# Side-chain swaps in a nanobody designed against a MerR family regulator

The target was a MerR family transcriptional regulator from the Terrabacteria group, or possibly one domain of it.

Target sequence: MPVNITTIAKEFAITEEELIRKSLRAFLLEQLHLFDAERKARCAKFSVKDLWEMEQLFVEGKVEEEEMLEDFQTVDYLTARVKRVETMLEEV

Starting nanobody (VHH) sequence: EVQLVESGGRLVRTGGSLRLSCAASGFTSSINTMGWFRQAPGKEREVVAAIRVGSGTTWHADFVKGRFTISRDNAKNTVYLQMNSLKPEDTAVYYCAAGTSLFIAVRRFYRYWGQGTQVTVSS

Folding the sequences together gives this model.
Amino acid sequence: MPVNITTIAKEFAITEEELIRKSLRAFLLEQLHLFDAERKARCAKFSVKDLWEMEQLFVEGKVEEEEMLEDFQTVDYLTARVKRVETMLEEV
Amino acid sequence: EVQLVESGGRLVRTGGSLRLSCAASGFTSSINTMGWFRQAPGKEREVVAAIRVGSGTTWHADFVKGRFTISRDNAKNTVYLQMNSLKPEDTAVYYCAAGTSLFIAVRRFYRYWGQGTQVTVSS
Repeated sequence: MPVNITTIAKEFAITEEELIRKSLRAFLLEQLHLFDAERKARCAKFSVKDLWEMEQLFVEGKVEEEEMLEDFQTVDYLTARVKRVETMLEEV
Repeated sequence: EVQLVESGGRLVRTGGSLRLSCAASGFTSSINTMGWFRQAPGKEREVVAAIRVGSGTTWHADFVKGRFTISRDNAKNTVYLQMNSLKPEDTAVYYCAAGTSLFIAVRRFYRYWGQGTQVTVSS
């Protein structure tokens, strides 16, 4: 018999609705951790923790804009993605 | 031509709340940030809060964190500053500004400025 929503729900004695909800949450949590890990890795390249600290490196003259701009844009995007996934988790 | 018009500044009592609005027109694709600055008498203009137009990420200065909130409406042509738990130290002219850089705390990158709105917080 194929493994599907019906067979898994029966095996674990939960409703199909609850299985779907738990699966969506698990997926969103995985995405959250992935985006946040990449955000942190990009920040760590410059020994900073977030966009604000990255900006301070430019303000303090420690990096030139073109040296950091691509990573800054990526960290900005990932910061927004983390927030969006957090919002979706509240709605599941 | 980008034009910014602030409104909502008035006299309020300590502990009060106020919402400032900034209507933007003539917005171009080169505008990447919008922010609120303030200037008290005898002091330099300082950034209070900012928002990045594309991503929606926000930043708030430590001296207003937890009390002020910057937001942008669904049409994304109006920026707000919700000001709660106001203190006499918040008395200043508040300016809306728009910039072409993603860097939100660098005043020189804000090319467009409103004329300001007075906020006065009485004891």

The site was helical, with acidic Glu55 and Asp76 set among hydrophobic residues including Trp52, Phe58, Met68 and Phe72. The nanobody met it through its CDR2 and CDR3 loops. All structures were computed, and each binding outcome was judged from the modelled interface rather than measured. Residues are numbered sequentially along each chain, not by an antibody scheme. Every swap was made in the nanobody, starting from the best design so far, called the baseline.

## 1. Leu102Glu and Arg108Asn

In CDR3, Leu102 rested against target Phe72, whereas Arg108 had no consistent partner. Swapping them for glutamate and asparagine was predicted to impair binding severely, and no reliable complex emerged. Placing a carboxylate beside an aromatic ring, on an already acidic surface, was the likelier cause.

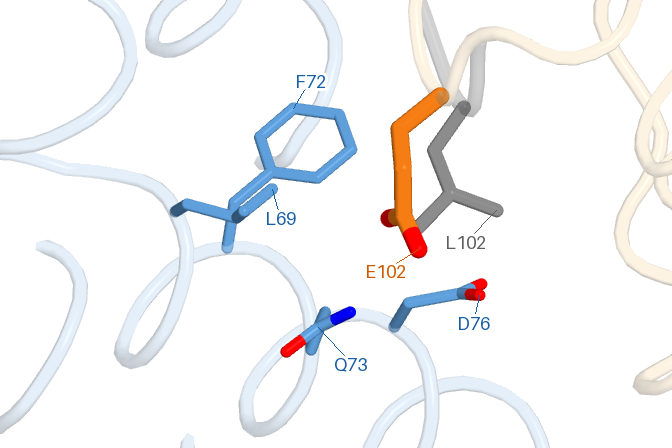
Leu102Glu overlaid on the baseline pose near target Phe72 and Asp76, with the old side chain gray, the new one orange and target residues blue. Throughout, dashed lines are the polar contacts of just the one model drawn; the discussion ignores those that don't recur across predictions.

## 2. Thr57Asn and Ala105Gln

Thr57 in CDR2 hydrogen-bonded to target Asp76 and touched Thr79 and Ala80. Ala105 in CDR3 lay against target Trp52, its backbone bonded to Glu55. Together the swaps were predicted to improve binding, and this design became the baseline.

Asn57 bonded to both the side chain and backbone of target Asp76 and reached Leu51. Gln105 kept the backbone bond and added a hydrogen bond to target Gln56, while binder Arg52 gained a salt bridge to target Asp76. The extra polar links probably helped, though neither amide could be credited alone.

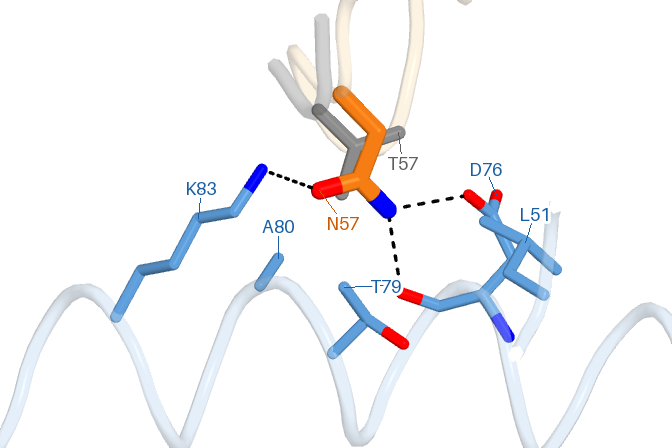
Thr57Asn among target Leu51, Asp76, Thr79 and Ala80.

## 3. Trp59Asn and Phe103Asn

Two aromatic residues became asparagine: Trp59 in CDR2, which leaned on target Trp52, and Phe103 in CDR3, which nestled among target Glu55, Phe58, Glu65, Met68 and Phe72. Predicted binding was far weaker, with no dependable pose. A small polar amide probably could not replace the ring in the largely hydrophobic pocket around binder position 103.

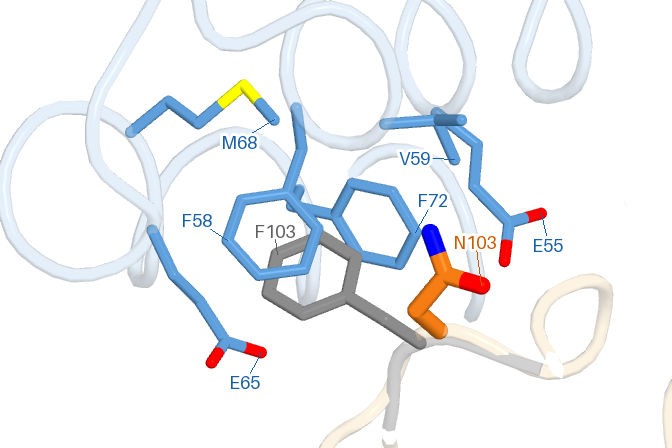
Phe103Asn beside target Phe58, Met68 and Phe72.

## 4. Arg52Ser and Phe103Tyr

Binder Arg52, in CDR2, formed salt bridges with target Glu55 and Asp76 and touched Phe72. It became serine, while the pocket residue Phe103 became tyrosine. The pair was predicted to be neutral and was not carried forward.

Ser52 only grazed the target, but Tyr103 kept the pocket contacts, reached target Leu69 and hydrogen-bonded to the Glu65 backbone. Either gains offset losses, or the salt bridges contributed little.

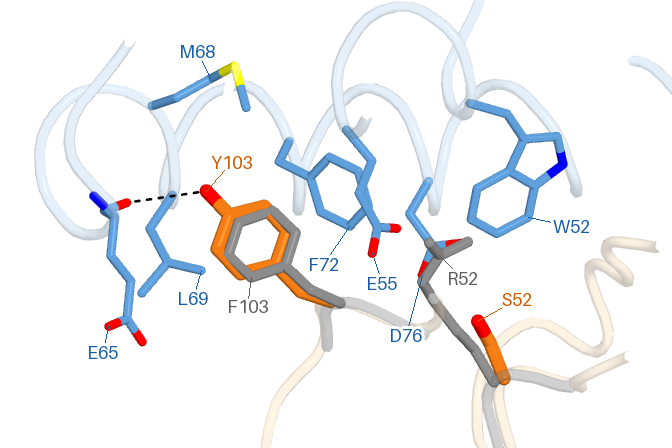
Phe103Tyr and Arg52Ser with target Glu55, Glu65, Leu69, Phe72 and Asp76.

## 5. Asn57Asp and Arg108Lys

Asn57, bonded to target Asp76, became aspartate, and Arg108, which brushed target Phe58, became lysine. The predicted effect was strongly negative, and the nanobody could not be placed with confidence. Aspartate has the shape of asparagine but lacks its side-chain hydrogen-bond donor, and its charge plausibly repelled target Asp76.

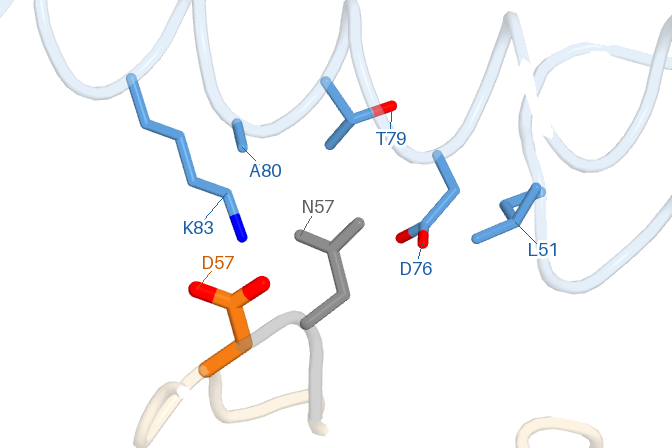
Asn57Asp near target Asp76, Thr79 and Ala80.

## 6. Asn57Ala and Leu102Ser

This design shortened both Asn57, the partner of target Asp76, and Leu102, which lay against target Phe72 and Gln73. It was predicted to bind much worse and gave no trustworthy structure. Lost hydrogen bonding in CDR2, lost hydrophobic contact in CDR3, or both could have been responsible.

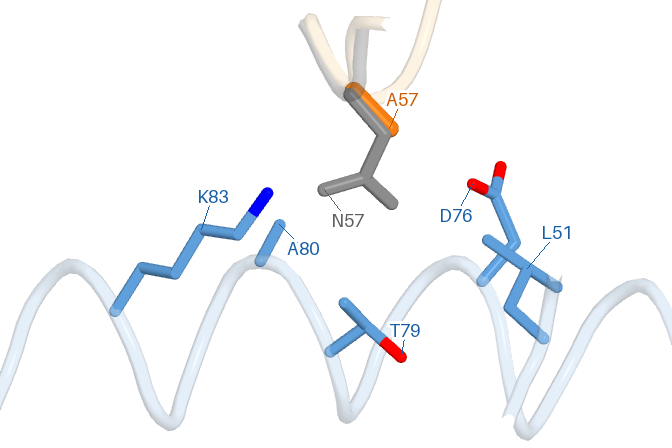
Asn57Ala superimposed on the baseline pose beside target Leu51, Asp76 and Thr79.

## 7. Trp59Asp and Gln105Asn

Binder Trp59 contacted target Trp52, and binder Gln105 bonded to target Glu55 and Gln56. Swapping in aspartate and asparagine left predicted binding about the same, so the baseline stood.

Asp59 scarcely reached target Trp52. The shorter Asn105 lost the bond to target Gln56 but retained its backbone bond to Glu55. Neither original side chain therefore appeared essential.

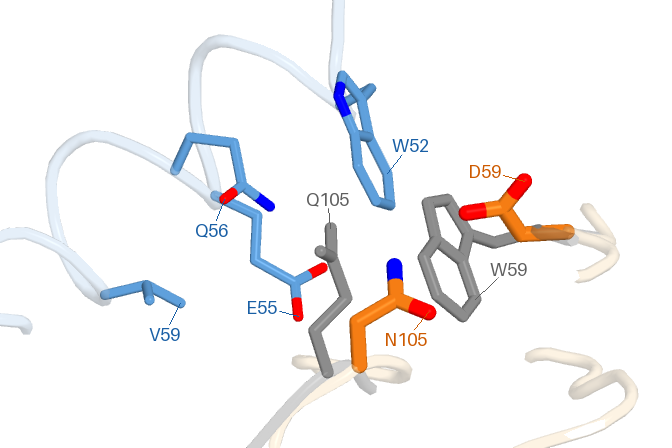
Gln105Asn and Trp59Asp with target Trp52, Glu55 and Gln56.

## 8. Arg52Gln, Asn57Val and Phe103Leu

These swaps replaced the salt-bridging Arg52, the Asn57 amide at target Asp76, and the Phe103 ring in the pocket. They were predicted to be highly deleterious, leaving the binding geometry uncertain. Valine's side chain cannot hydrogen-bond and leucine offers less surface than phenylalanine, so both loops may have lost their hold.

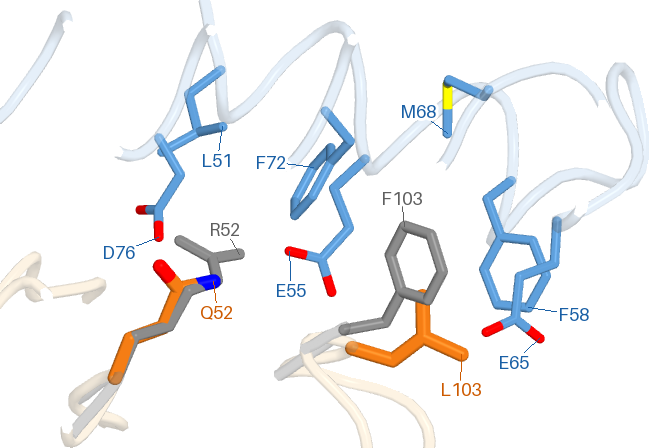
Phe103Leu and Arg52Gln laid onto the baseline pose near target Glu55, Phe58, Phe72 and Asp76.

## 9. Asn57Ala and Phe103Tyr

Alanine replaced Asn57 beside target Asp76, and tyrosine replaced Phe103 beside target Met68 and Phe72. Predicted binding was much weaker, and no convincing pose was found. Because Tyr103 had been tolerated in design 4, the missing amide at position 57 was the likelier cause, although that earlier design also carried Arg52Ser.

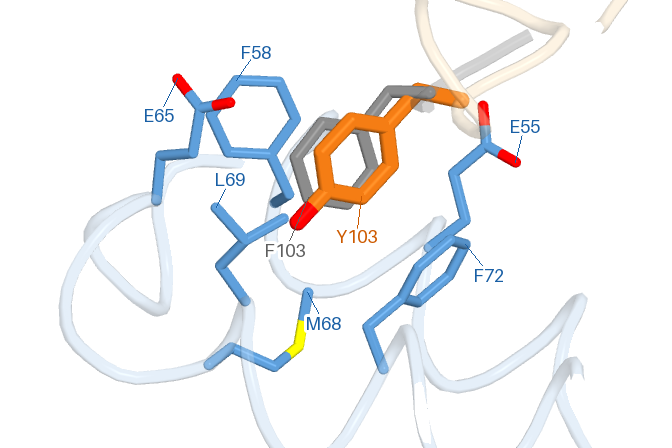
Phe103Tyr among target Phe58, Glu65, Met68 and Phe72.

## 10. Asn57Glu, Ile104Leu and Gln105Arg

Asn57 engaged target Asp76, while Ile104 and Gln105 in CDR3 held target Glu55 through their backbones. The three swaps were predicted to impair binding greatly, and the new contacts could not be assigned. Like aspartate before it, Glu57 may have brought a negative charge too near target Asp76.

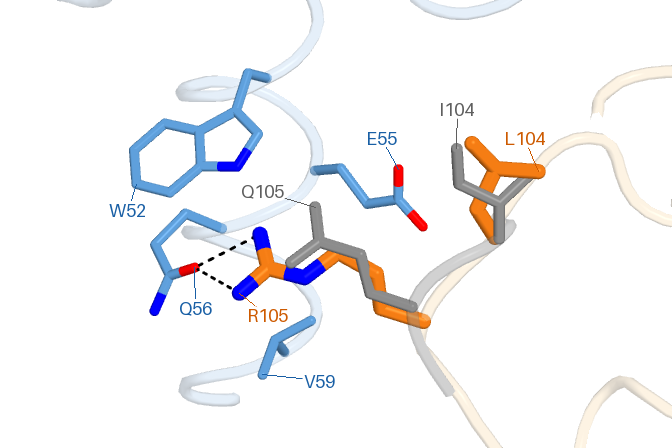
Gln105Arg and Ile104Leu beside target Trp52, Glu55, Gln56 and Val59.

## 11. Ser55Arg, Phe103Leu and Gln105His

Binder Ser55, in CDR2, hydrogen-bonded to target Asp76; binder Phe103 filled the pocket, and Gln105 reached target Gln56. The predicted effect of swapping all three was sharply negative, with no well-defined complex. Arginine might have paired with the aspartate, but any such gain was perhaps outweighed by poorer filling of the pocket.

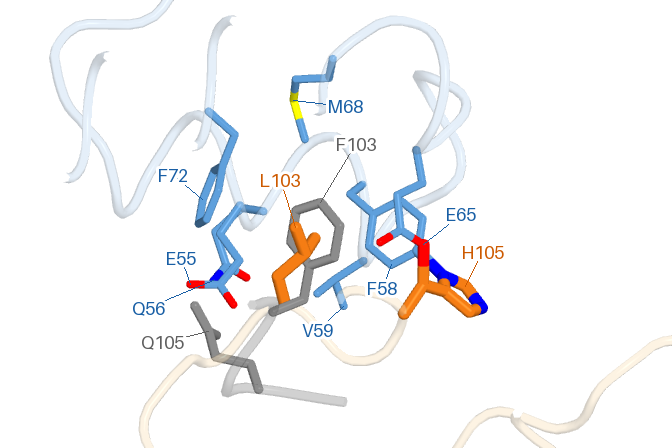
Phe103Leu and Gln105His with target Glu55, Gln56, Phe58 and Phe72.

## 12. Asn32Gln, Asn57Ala and Val106Pro

Asn32 in CDR1 made no persistent contact, Asn57 bonded to target Asp76, and Val106 in CDR3 touched target Phe58. With these swaps the nanobody was predicted to bind far worse, and its placement was unreliable. This matched the other Asn57Ala designs, although proline could also have distorted CDR3.

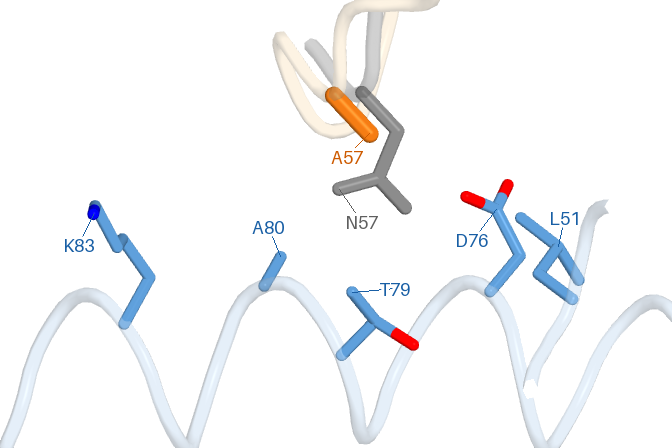
Asn57Ala next to target Asp76, Thr79 and Ala80.

## 13. Phe103Leu and Gln105Arg

Leucine replaced Phe103 in the pocket, and arginine replaced Gln105 beside target Glu55 and Gln56. Predicted binding was weaker, and the baseline was retained.

Leu103 stayed in the pocket but no longer touched target Met68. Arg105 preserved the hydrogen bonds of glutamine and added contact with target Val59. The loss therefore seemed to stem from the smaller, non-aromatic residue at position 103.

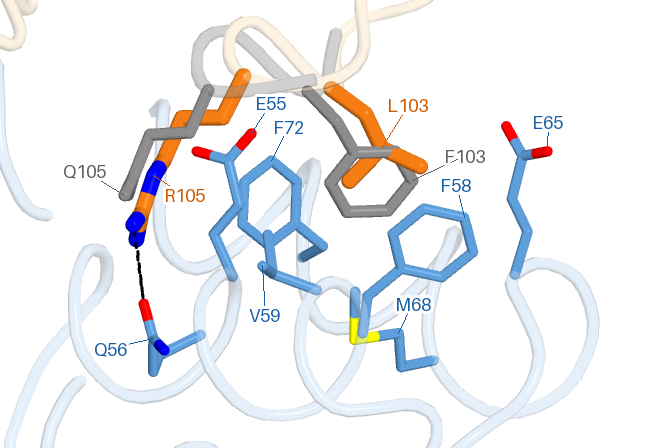
Phe103Leu and Gln105Arg near target Gln56, Val59, Met68 and Phe72.

## 14. Asn57Asp, Leu102Arg and Ile104Phe

Charges were introduced at Asn57, beside target Asp76, and at Leu102, beside target Phe72 and Gln73. Ile104, whose backbone bonded to target Glu55, became aromatic. The combination was predicted to be strongly deleterious and yielded no credible pose. Repulsion at position 57 was again plausible, though either CDR3 swap may have contributed.

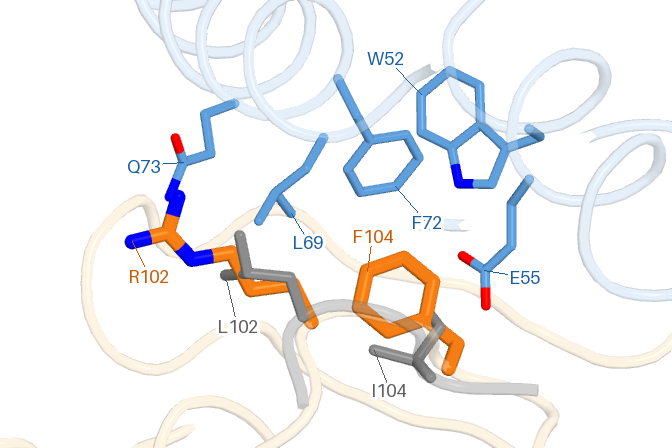
Leu102Arg and Ile104Phe overlaid on the baseline pose with target Trp52, Glu55, Phe72 and Gln73.

## 15. Ser55Leu and Thr58Ile

Two CDR2 hydroxyl residues became aliphatic: Ser55, which hydrogen-bonded to target Asp76, and Thr58, whose backbone bonded to target Trp52. The design was predicted to bind better and became the baseline.

Leu55 lay across target Asp76, Tyr77 and Ala80, and Ile58 kept the backbone bond. Binder Asn57, Ile104 and Gln105 all gained contacts with target Trp52. Meanwhile, binder Arg52 lost its bridge to target Glu55, and both it and Leu102 left target Phe72. Closer seating around target Trp52 may explain the gain, but neither swap was tested alone.

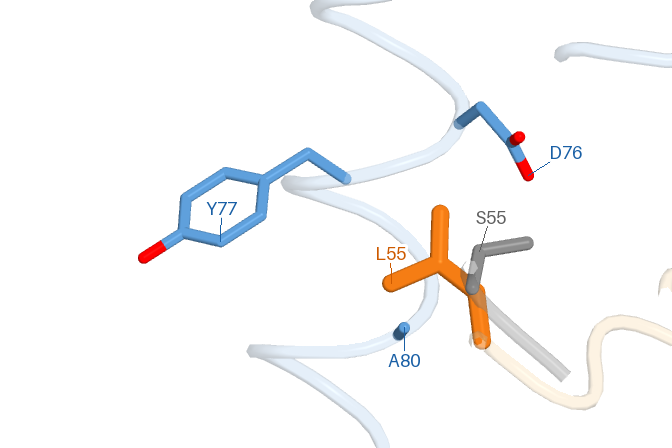
Ser55Leu beside target Asp76, Tyr77 and Ala80.

## 16. Phe103Asn and Ile104Trp

The pocket residue Phe103 became asparagine, and Ile104, now touching target Trp52 as well as bonding to Glu55, became tryptophan. The swaps were predicted to impair binding heavily, and the interface could not be modelled reliably. As in design 3, removing the ring probably left the pocket underfilled, and Trp104 may have added crowding.

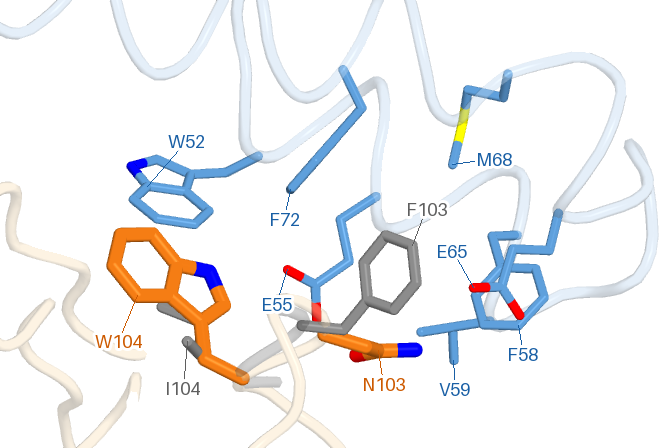
Phe103Asn and Ile104Trp superimposed on the baseline pose near target Trp52, Phe58, Met68 and Phe72.

## 17. Arg52Ile, Leu55Ser and Val106Ala

Binder Arg52 retained a salt bridge to target Asp76, binder Leu55 covered target Asp76, Tyr77 and Ala80, and binder Val106 touched target Val59. Swapping them, which restored the original Ser55, had a positive predicted effect, and all three changes entered the baseline.

Ile52 fitted against target Trp52, Phe72 and Asp76. Ser55 regained its hydrogen bond to target Asp76, Ala106 only skimmed target Val59, and Asn57 lost contact with target Ala80. A compact hydrophobic residue may have suited the space between the target's aromatic rings better than arginine, though that swap was not isolated.

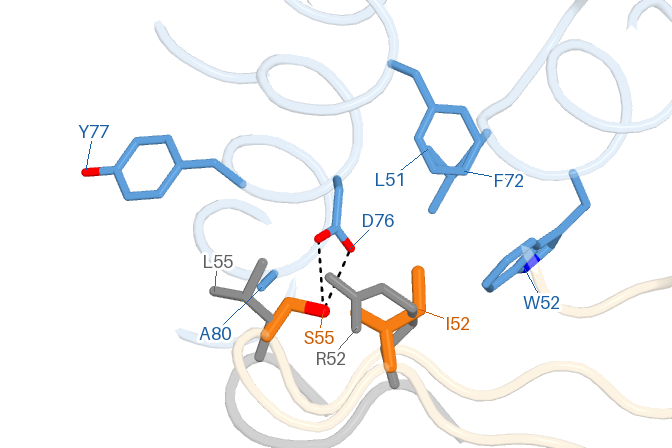
Arg52Ile and Leu55Ser with target Trp52, Phe72, Asp76 and Tyr77.

## 18. Ile52Arg, Asn57Thr and Ile58Thr

Three CDR2 positions reverted to their starting residues. Ile52 had touched target Trp52, Phe72 and Asp76, Asn57 had bonded to target Asp76, and the Ile58 backbone had bonded to target Trp52. Predicted binding was far weaker.

Arg52 recovered its salt bridge to target Glu55, but Thr57 lacked the bond to the target Asp76 backbone, and Thr58 had no stable partner. None of the three still contacted target Trp52, suggesting that the salt bridge could not compensate for the lost fit.

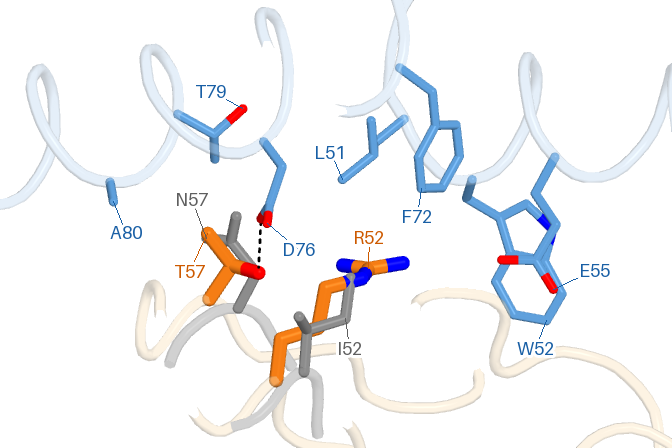
Asn57Thr and Ile52Arg among target Trp52, Glu55, Phe72 and Asp76.

## 19. Trp59Leu and Gln105Trp

Binder Trp59 rested on target Trp52, while binder Gln105 hydrogen-bonded to target Glu55, Gln56 and the Trp52 backbone. Swapping in leucine and tryptophan was predicted to be highly deleterious, and the baseline stood.

Leu59 still touched target Trp52, but of the hydrogen bonds at position 105 only the backbone link to target Glu55 survived. Binder Ile52 also lost target Phe72. Since design 7 had tolerated smaller residues at both positions, the bulk of Trp105 was the more plausible cause.

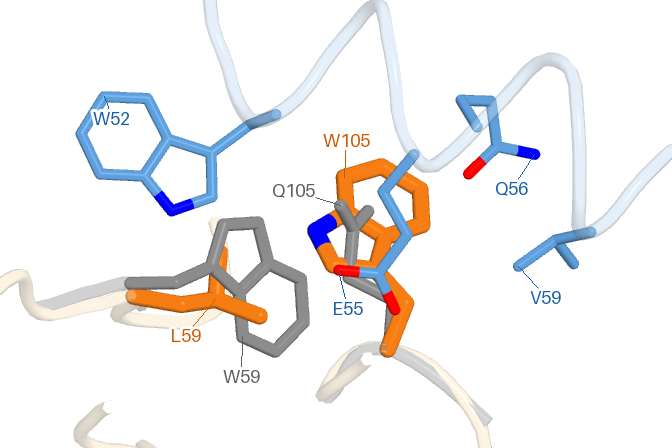
Gln105Trp and Trp59Leu near target Trp52, Glu55 and Gln56.

## The resulting nanobody and the preferences of the site

Design 17 was the best overall, with a confidently modelled interface and much stronger predicted binding than the starting nanobody. It carried Arg52Ile, Thr57Asn, Thr58Ile, Ala105Gln and Val106Ala.

Final sequence: EVQLVESGGRLVRTGGSLRLSCAASGFTSSINTMGWFRQAPGKEREVVAAIIVGSGNIWHADFVKGRFTISRDNAKNTVYLQMNSLKPEDTAVYYCAAGTSLFIQARRFYRYWGQGTQVTVSS

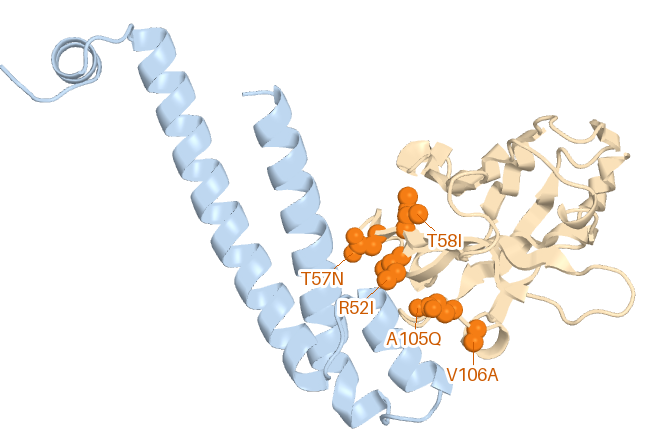
The whole final complex, with the target pale blue, the binder pale orange and side chains that differ from the start shown as orange spheres.

Because swaps always came in groups, the preferences of single positions remain inferences. In CDR2, the predictions favored asparagine at position 57, bonding to both the side chain and backbone of target Asp76. The best design supported it with hydrophobic Ile52 between target Trp52 and Phe72, and with Ile58, whose backbone bonded to target Trp52. Binder position 55 accepted serine or leucine.

In CDR3, the predictions favored an aromatic ring at position 103, phenylalanine or possibly tyrosine, in the pocket lined by target Phe58, Met68 and Phe72. They also favored retaining Leu102, backbone bonds from positions 104 and 105 to target Glu55, and an amide side chain at 105.

They argued against acidic or small nonpolar residues at binder position 57, non-aromatic residues at 103, polar or charged residues at 102 and tryptophan at 105. Despite its acidity, the modelled site appeared to reward neutral hydrogen-bond donors and close hydrophobic fit more than positive charge.